Point mutations in a minibinder against a V-type ATP synthase beta chain

The target is the V-type ATP synthase beta chain from Nitrososphaerota, or possibly one domain of it.

Target sequence: MSLSRLMKDGIGEGSTRADHGEISNQVYDAYSRAQEVRALAGIVGKAGLTEIDLKYMDVGDVFENEFLTQATDENRNIEETLGILWKIVSKLPKNEITKIKDKYVDQYYKEE

Starting binder sequence: MDEEAKKVMKKFDPNIDDKMAELLYEQAAEVLREYGLDASPEEVERFIEAAYKMVRGEDPEATLEEVLIEFMLFMGEDPNFNLKEFLKEHQ

Modelled complex:
């Protein structure tokens, strides 16, 4: 499901940044997969996870520890917010990034 | 604790996997604690009810997991979002 339904009038070209809807949708999928991996880890143990599963665990950590952080004195601008979303997606190899146009991946994907 | 978490989560999704239910409950509770709010089972239930109301207004087929993910992503993307005010408005 597209995150844009909750924010559809306030994101994207003309409001925030052209890639916002796509990065948000990709993060939705990535975090959903991270949750499934976490549940699996609770059943089979961490040793039962694949290498790609471990990358999704990293996705979950950045989402929760950096993106969802809300301190009373913290007030992110849009560039900072999108930067964190790209940090999350950048935990994955490029072949996992299927909902974002190549031009945005080329521009914003963060190596290491 | 596990039984209370499962009871709350099964109200919203009777078929949810037990491990996923426990995971999502603890995430909701942790969000409440980070916001300085009470994380009792009653407050977790209120949080999830409010998230359901918002998300399913736009995505009526959203599952419990989808509701919570969409809501958390919205919380992080909206710089003006105030969870305490939101919960008051959606009680």
């Amino acid at each position: 499901m597209s995150l844009s339904r909750l924010m559809k009038d306030g994101i994207g070209e003309g409001s925030t940044r052209a890639d916002h809807g796509e990065i948000s949708n990709q993060v939705y999928d990535a975090y959903s997969r991270a949750q499934e991996v976490r549940a699996l880890a609770g059943i089979v143990g961490k040793a039962g996870l694949t290498e790609i599963d471990l990358k999704y665990m990293d996705v979950g950590d950045v989402f929760e520890n950096e993106f969802l952080t809300q301190a009373t004195d913290e007030n992110r601008n849009i560039e900072e917010t999108l930067g964190i979303l790209w940090k999350i997606v950048s935990k994955l190899p490029k072949n996992e990034i299927t909902k974002i146009k190549d031009k945005y991946v080329d521009q914003y994907y963060k190596e290491e | 604790m596990d039984e209370e978490a499962k009871k709350v989560m099964k109200k919203f999704d009777p078929n949810i996997d037990d491990k996923m239910a426990e995971l999502l409950y603890e995430q909701a509770a942790e969000v409440l604690r980070e916001y300085g709010l009470d994380a009792s089972p009653e407050e977790v239930e209120r949080f999830i009810e409010a998230a359901y109301k918002m998300v399913r207004g736009e995505d009526p087929e959203a599952t419990l997991e989808e509701v919570l993910i969409e809501f958390m992503l919205f919380m992080g993307e909206d710089p003006n979002f105030n969870l305490k005010e939101f919960l008051k408005e959606h009680q």

All structures and binding changes described here come from computer prediction, and none has been measured in an experiment.

The first design carries I69V, in helix 4 of the binder, where the isoleucine rests against target residues Y28, Y31 and S32. Computed binding goes up. The valine keeps both tyrosines and lets go of S32. Elsewhere, binder K19 reaches target A39 and G42, and binder D78 meets target M7, while binder D59 loses its salt bridge to target R5 and binder M72 leaves target Y31. Valine is still branched and hydrophobic but a carbon shorter, which may let the helix settle more comfortably against the aromatic rings. This design becomes the parent.

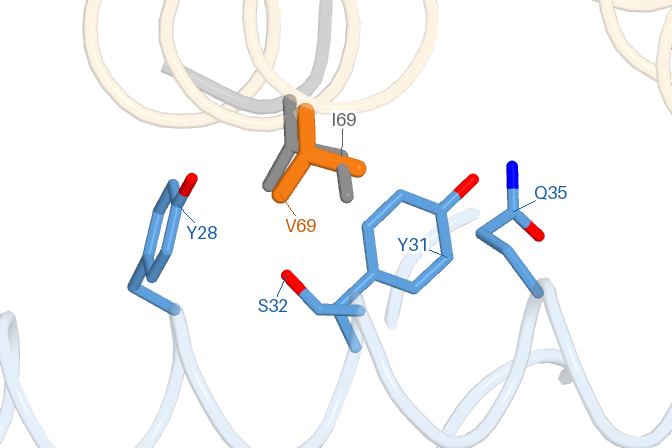
I69V beside target Y28, Y31, S32 and Q35, with the old side chain gray, the new one orange and target residues blue. Each close-up shows one of several predicted models, with close polar atoms joined by dashes; a bond that most other predictions lack is treated as absent in the text.

E26R reverses a charge in binder helix 2, at a glutamate with no lasting contact with the target. The design comes out far behind in the prediction, and the model can no longer place the binder with confidence. The contacts do not explain this. A disturbance of the binder's own electrostatics is conceivable, but that is a guess. The parent keeps E26.

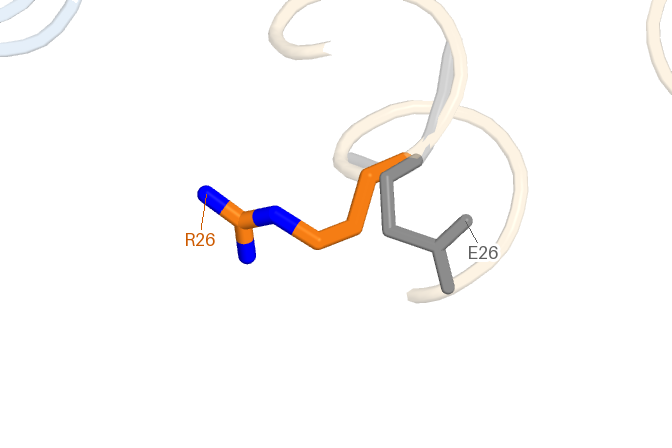
E26R overlaid on the parent's pose, with no target residue near enough to draw.

D78K falls in the loop after binder helix 4, where the aspartate touches target M7 and makes a backbone hydrogen bond with target R76. This design comes out ahead in the prediction. The lysine gives up those contacts for a backbone hydrogen bond with target Q70. Helix 2 also engages more of that target loop: binder V31 meets L68, and binder E34 and Y35 meet T69, with Y35 leaving T72. Since the lysine forms no salt bridge, the benefit probably lies in how the binder sits against the loop. The parent is now I69V/D78K.

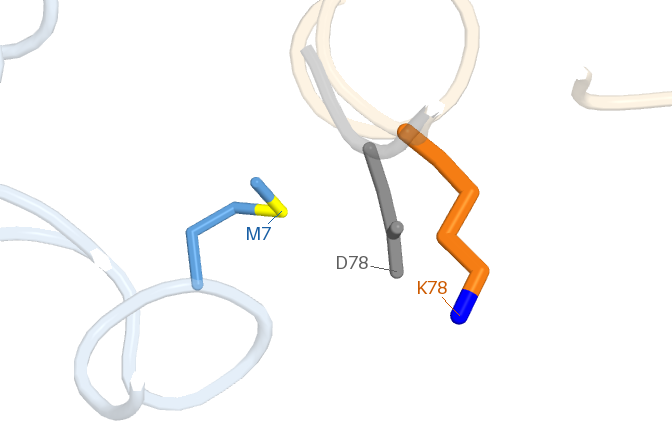
D78K shown with target M7.

L24A trims a leucine in binder helix 2 that only grazes target Q35. Computed binding goes down. The alanine holds no regular contact with the target, and two distant contacts disappear, binder E34 with target T69 and binder E77 with target M7. The leucine may matter mainly for supporting the binder's fold, which a methyl group would do less well. L24 stays.

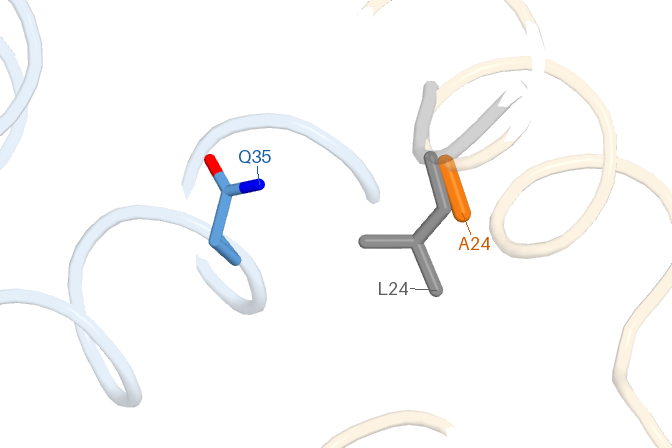
L24A shown with target Q35.

In helix 4, E66Q neutralizes a binder glutamate that brushes target Y28. The prediction is essentially unchanged. Glutamine has nearly the same shape and brushes the ring just as lightly, so the charge seems to matter little here. The mutation is not adopted.

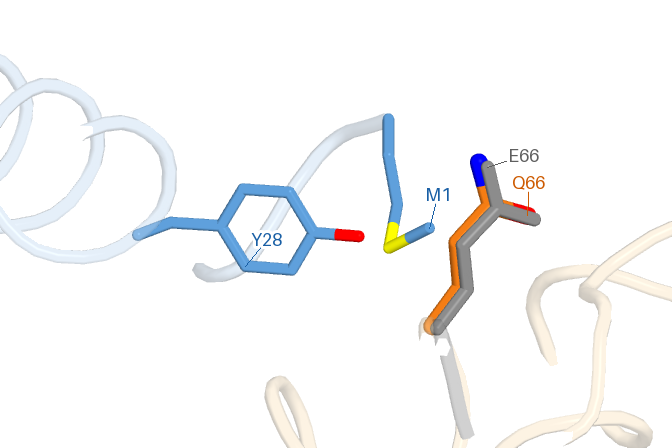
E66Q shown with target M1 and Y28.

Q27L replaces a glutamine in binder helix 2 that hydrogen bonds to target Q35 and E64. Computed binding drops sharply, and no reliable arrangement of the complex emerges. Leucine is of similar size but can neither donate nor accept a side-chain hydrogen bond, so it would likely cover these polar groups without satisfying them. The parent stands.

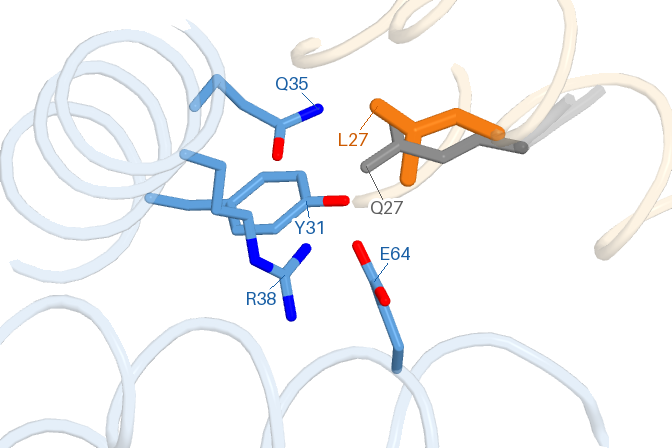
Q27L overlaid on the parent's pose, among target Y31, Q35, R38 and E64.

Q27S puts serine in place of the same glutamine, the partner of target Q35 and E64. It lands far behind the parent in the prediction. The serine hydrogen bonds to the backbone of target L68 instead, and helix 2 loses contacts along its length: binder M20 with target Q35, binder V31 with target L68, and binder E34 with target T69. Polarity alone is apparently not enough, and serine is probably too short to span the original partners. Q27 is retained.

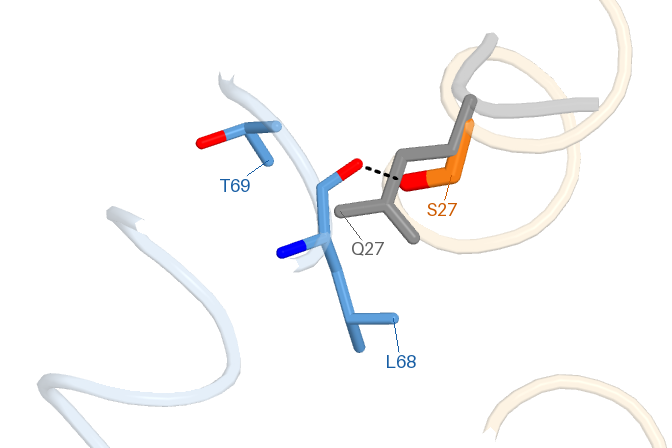
Q27S with target L68 and T69, the parent overlaid on the variant's pose.

K19E reverses the charge of a lysine in binder helix 2 that lies across target A39, G42 and I43. Computed binding holds about level. The glutamate covers the same residues. This patch is uncharged, so it presumably uses the aliphatic stem of either side chain and cares little about the tip. The parent keeps its lysine.

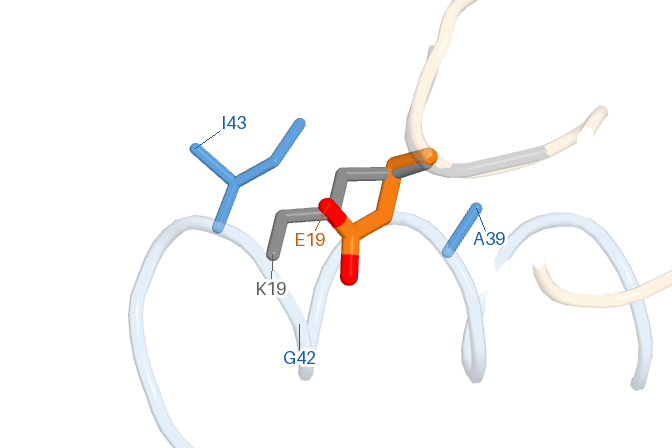
K19E shown with target A39, G42 and I43.

F74Y adds a hydroxyl to a ring in binder helix 4 that sits against target L6 and M7. The prediction puts it about even with the parent. Tyrosine preserves both contacts, suggesting that the ring does the work and the hydroxyl is simply accommodated. It is not carried forward.

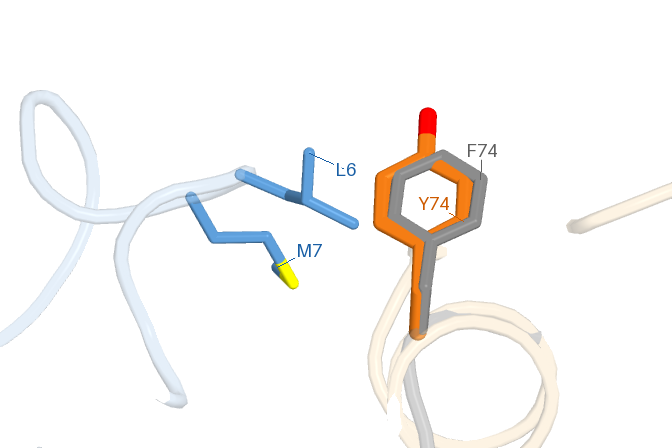
F74Y shown with target L6 and M7.

Next door, L73Y changes a binder leucine nestled among target Y28, F63 and F67. Computed binding falls steeply, and the binder's position becomes uncertain. This aromatic pocket seems to fit a compact hydrophobic side chain. A tyrosine is likely too long and rigid for it, and brings a hydroxyl that would need a partner. The leucine stays.

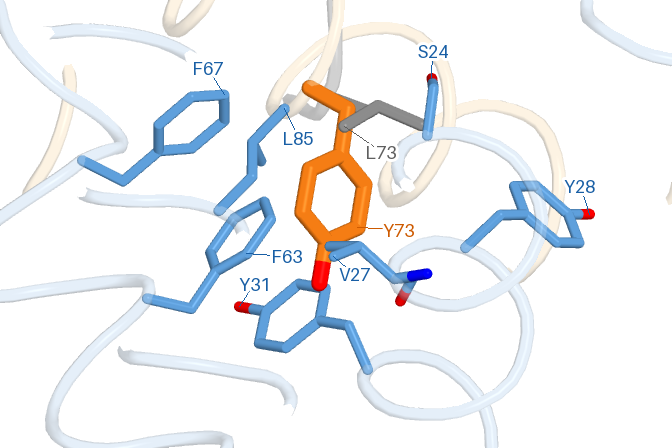
L73Y overlaid on the parent's pose, among target S24, V27, Y28, Y31, F63, F67 and L85.

L73K offers the same pocket of target Y28, F63 and F67 a lysine in place of the leucine. The design comes out a long way behind in the prediction, again without a dependable placement. Lysine is flexible, but burying its charge would cost the water around it. With the tyrosine result, this suggests that the site needs both the right shape and a nonpolar surface. The parent is unchanged.

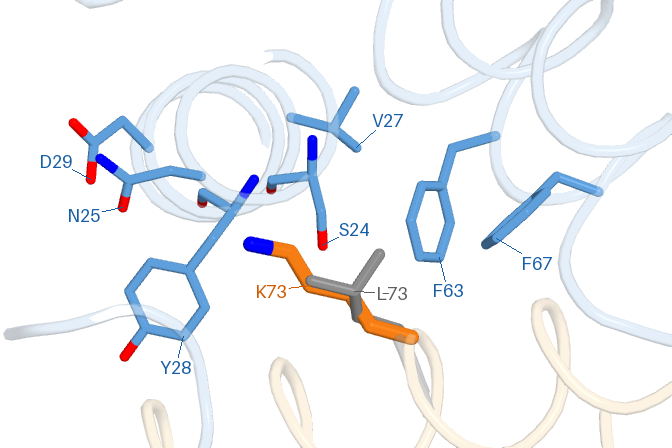
L73K overlaid on the parent's pose, among target S24, N25, V27, Y28, D29, F63 and F67.

E70F swaps out a glutamate in binder helix 4 that touches target M1, L6 and Y28. Computed binding goes down heavily. The binder adopts a different pose, with the phenylalanine against target L3, L6 and Y28. Hydrophobic neighbors might seem to invite a ring, but its bulk, or the loss of the negative charge, may be incompatible with the parent's fit beside the target's N-terminal segment. The mutation is dropped.

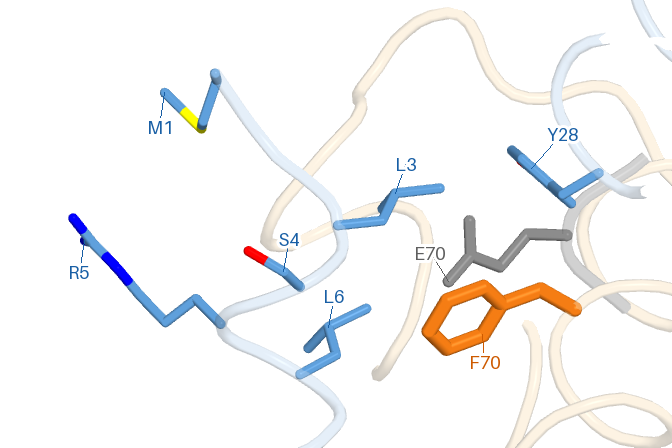
E70F shown with target M1, L3, S4, R5, L6 and Y28.

Q27K brings a positive charge to the binder position whose glutamine bonds with target Q35 and E64. The prediction ranks it far behind, and cannot settle on a trustworthy complex. Lysine could in principle pair with target E64, but it only donates hydrogen bonds and would also lie near target R38. That leucine, serine and lysine all fare badly suggests a need for glutamine's combination of reach and a neutral amide that both donates and accepts. Q27 remains.

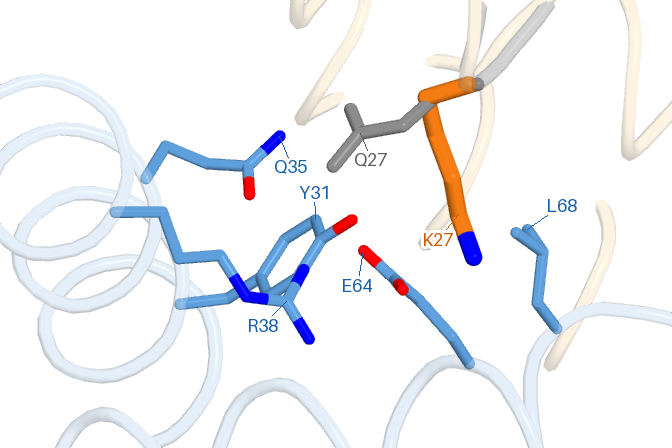
Q27K overlaid on the parent's pose, among target Y31, Q35, R38, E64 and L68.

K78I changes the binder's loop lysine, whose contact is a backbone hydrogen bond with target Q70. Computed binding hardly moves. Isoleucine keeps that bond and touches target M7, and binder N80 adds a backbone hydrogen bond with target Q70. A positive charge therefore looks unnecessary, and the earlier gain from D78K may have come mostly from removing the aspartate. The parent keeps K78.

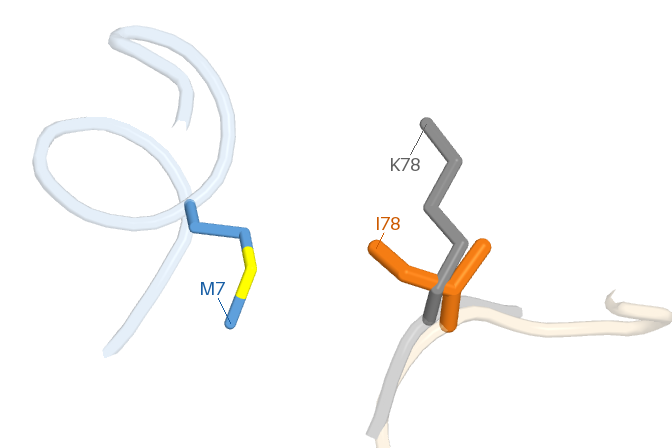
K78I shown with target M7.

E58R, in binder helix 3, replaces a glutamate that leans on target R5. It comes out neither ahead nor behind in the prediction. The arginine makes no persistent contact, as might be expected near a like charge, and binder F74 and E77 both lose touch with target M7. These contacts appear dispensable, although they offer no explanation for why the losses cost so little. E58 is kept.

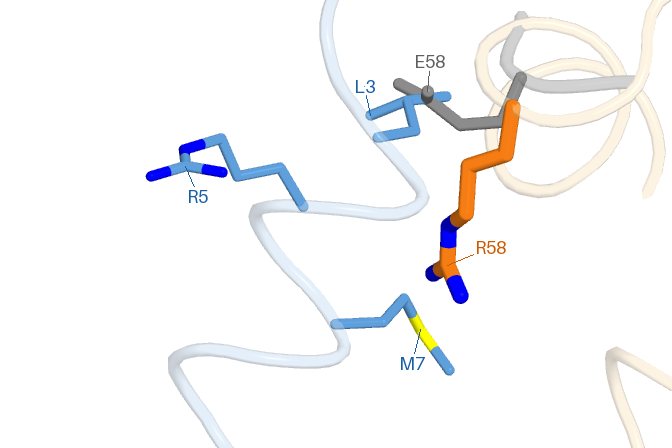
E58R shown with target L3, R5 and M7.

E70K reverses the charge of the binder glutamate lying against target M1, L6 and Y28. Computed binding goes down by a wide margin. The lysine retains only Y28, and the pose shifts. Binder E66 now presses on target Y28, but in helix 2, binder M20 and Q27 lose target Q35 and binder V31 loses target L68. Both substitutions at position 70 remove the acid and move the binder. The negative charge may help hold the target's N-terminal segment, which carries R5, though no salt bridge is seen. The parent keeps E70.

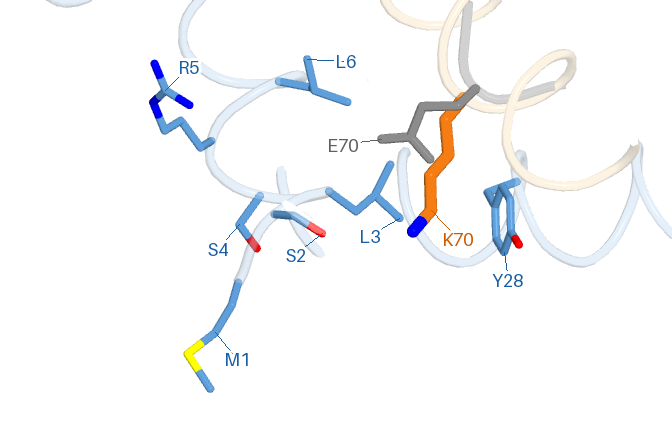
E70K shown with target M1, S2, L3, S4, R5, L6 and Y28.

D59W places tryptophan in the loop after binder helix 3, where the aspartate touches target M1. Computed binding stays about the same. The indole spreads over target M1, R5 and Y28, and binder V69 picks up target S32, while binder E77 loses target M7. The position evidently has room, but extra contact at this presumably flexible edge seems to add little. The mutation is not kept.

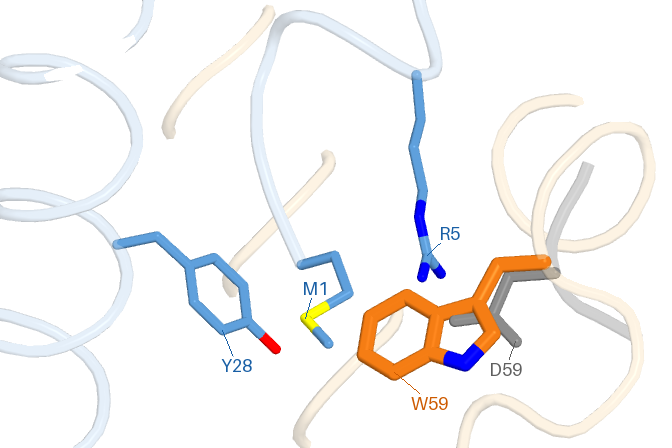
D59W shown with target M1, R5 and Y28.

The best design overall is I69V/D78K, which comes out far ahead of the starting binder in the prediction and has a confidently modelled interface.

Final binder sequence: MDEEAKKVMKKFDPNIDDKMAELLYEQAAEVLREYGLDASPEEVERFIEAAYKMVRGEDPEATLEEVLVEFMLFMGEKPNFNLKEFLKEHQ

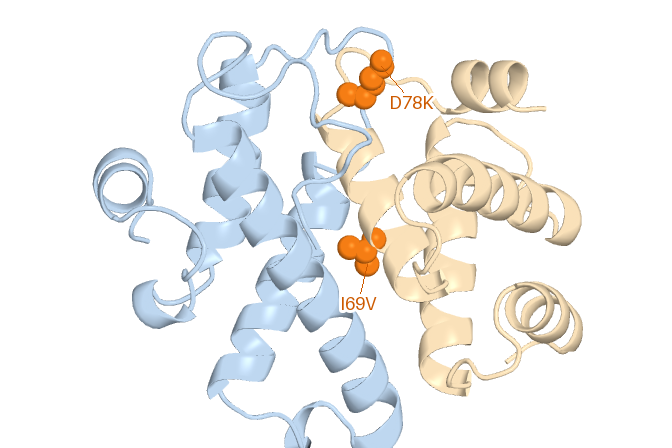
The final complex, with the target pale blue, the binder pale orange and the mutated side chains at positions 69 and 78 as orange spheres.

For this target, the predictions favor compact hydrophobic side chains on helix 4, with a precise polar contact on helix 2. Binder L73 fills the pocket of target Y28, F63 and F67, and valine suits position 69 better than isoleucine against target Y28 and Y31. Binder Q27 supplies the amide for target Q35 and E64, and binder E70 is the preferred residue of those tried beside target M1, L6 and Y28. Either phenylalanine or tyrosine at binder position 74 serves target L6 and M7. At position 78, lysine or isoleucine is favored over aspartate, each with a backbone hydrogen bond to target Q70. Other modelled contacts remain untested by mutation, including binder M72 with target F63 and L68, and the hydrogen bonds from binder E77 to target H20 and S24.

The predictions argue against a large ring or a positive charge at binder positions 70 and 73, and against a shorter, nonpolar or positive replacement for Q27. They also disfavor alanine at 24 and arginine at 26, even though those binder positions make little or no contact. Binder positions 19, 58, 59 and 66 tolerate the changes tried, with no clear gain in computed binding.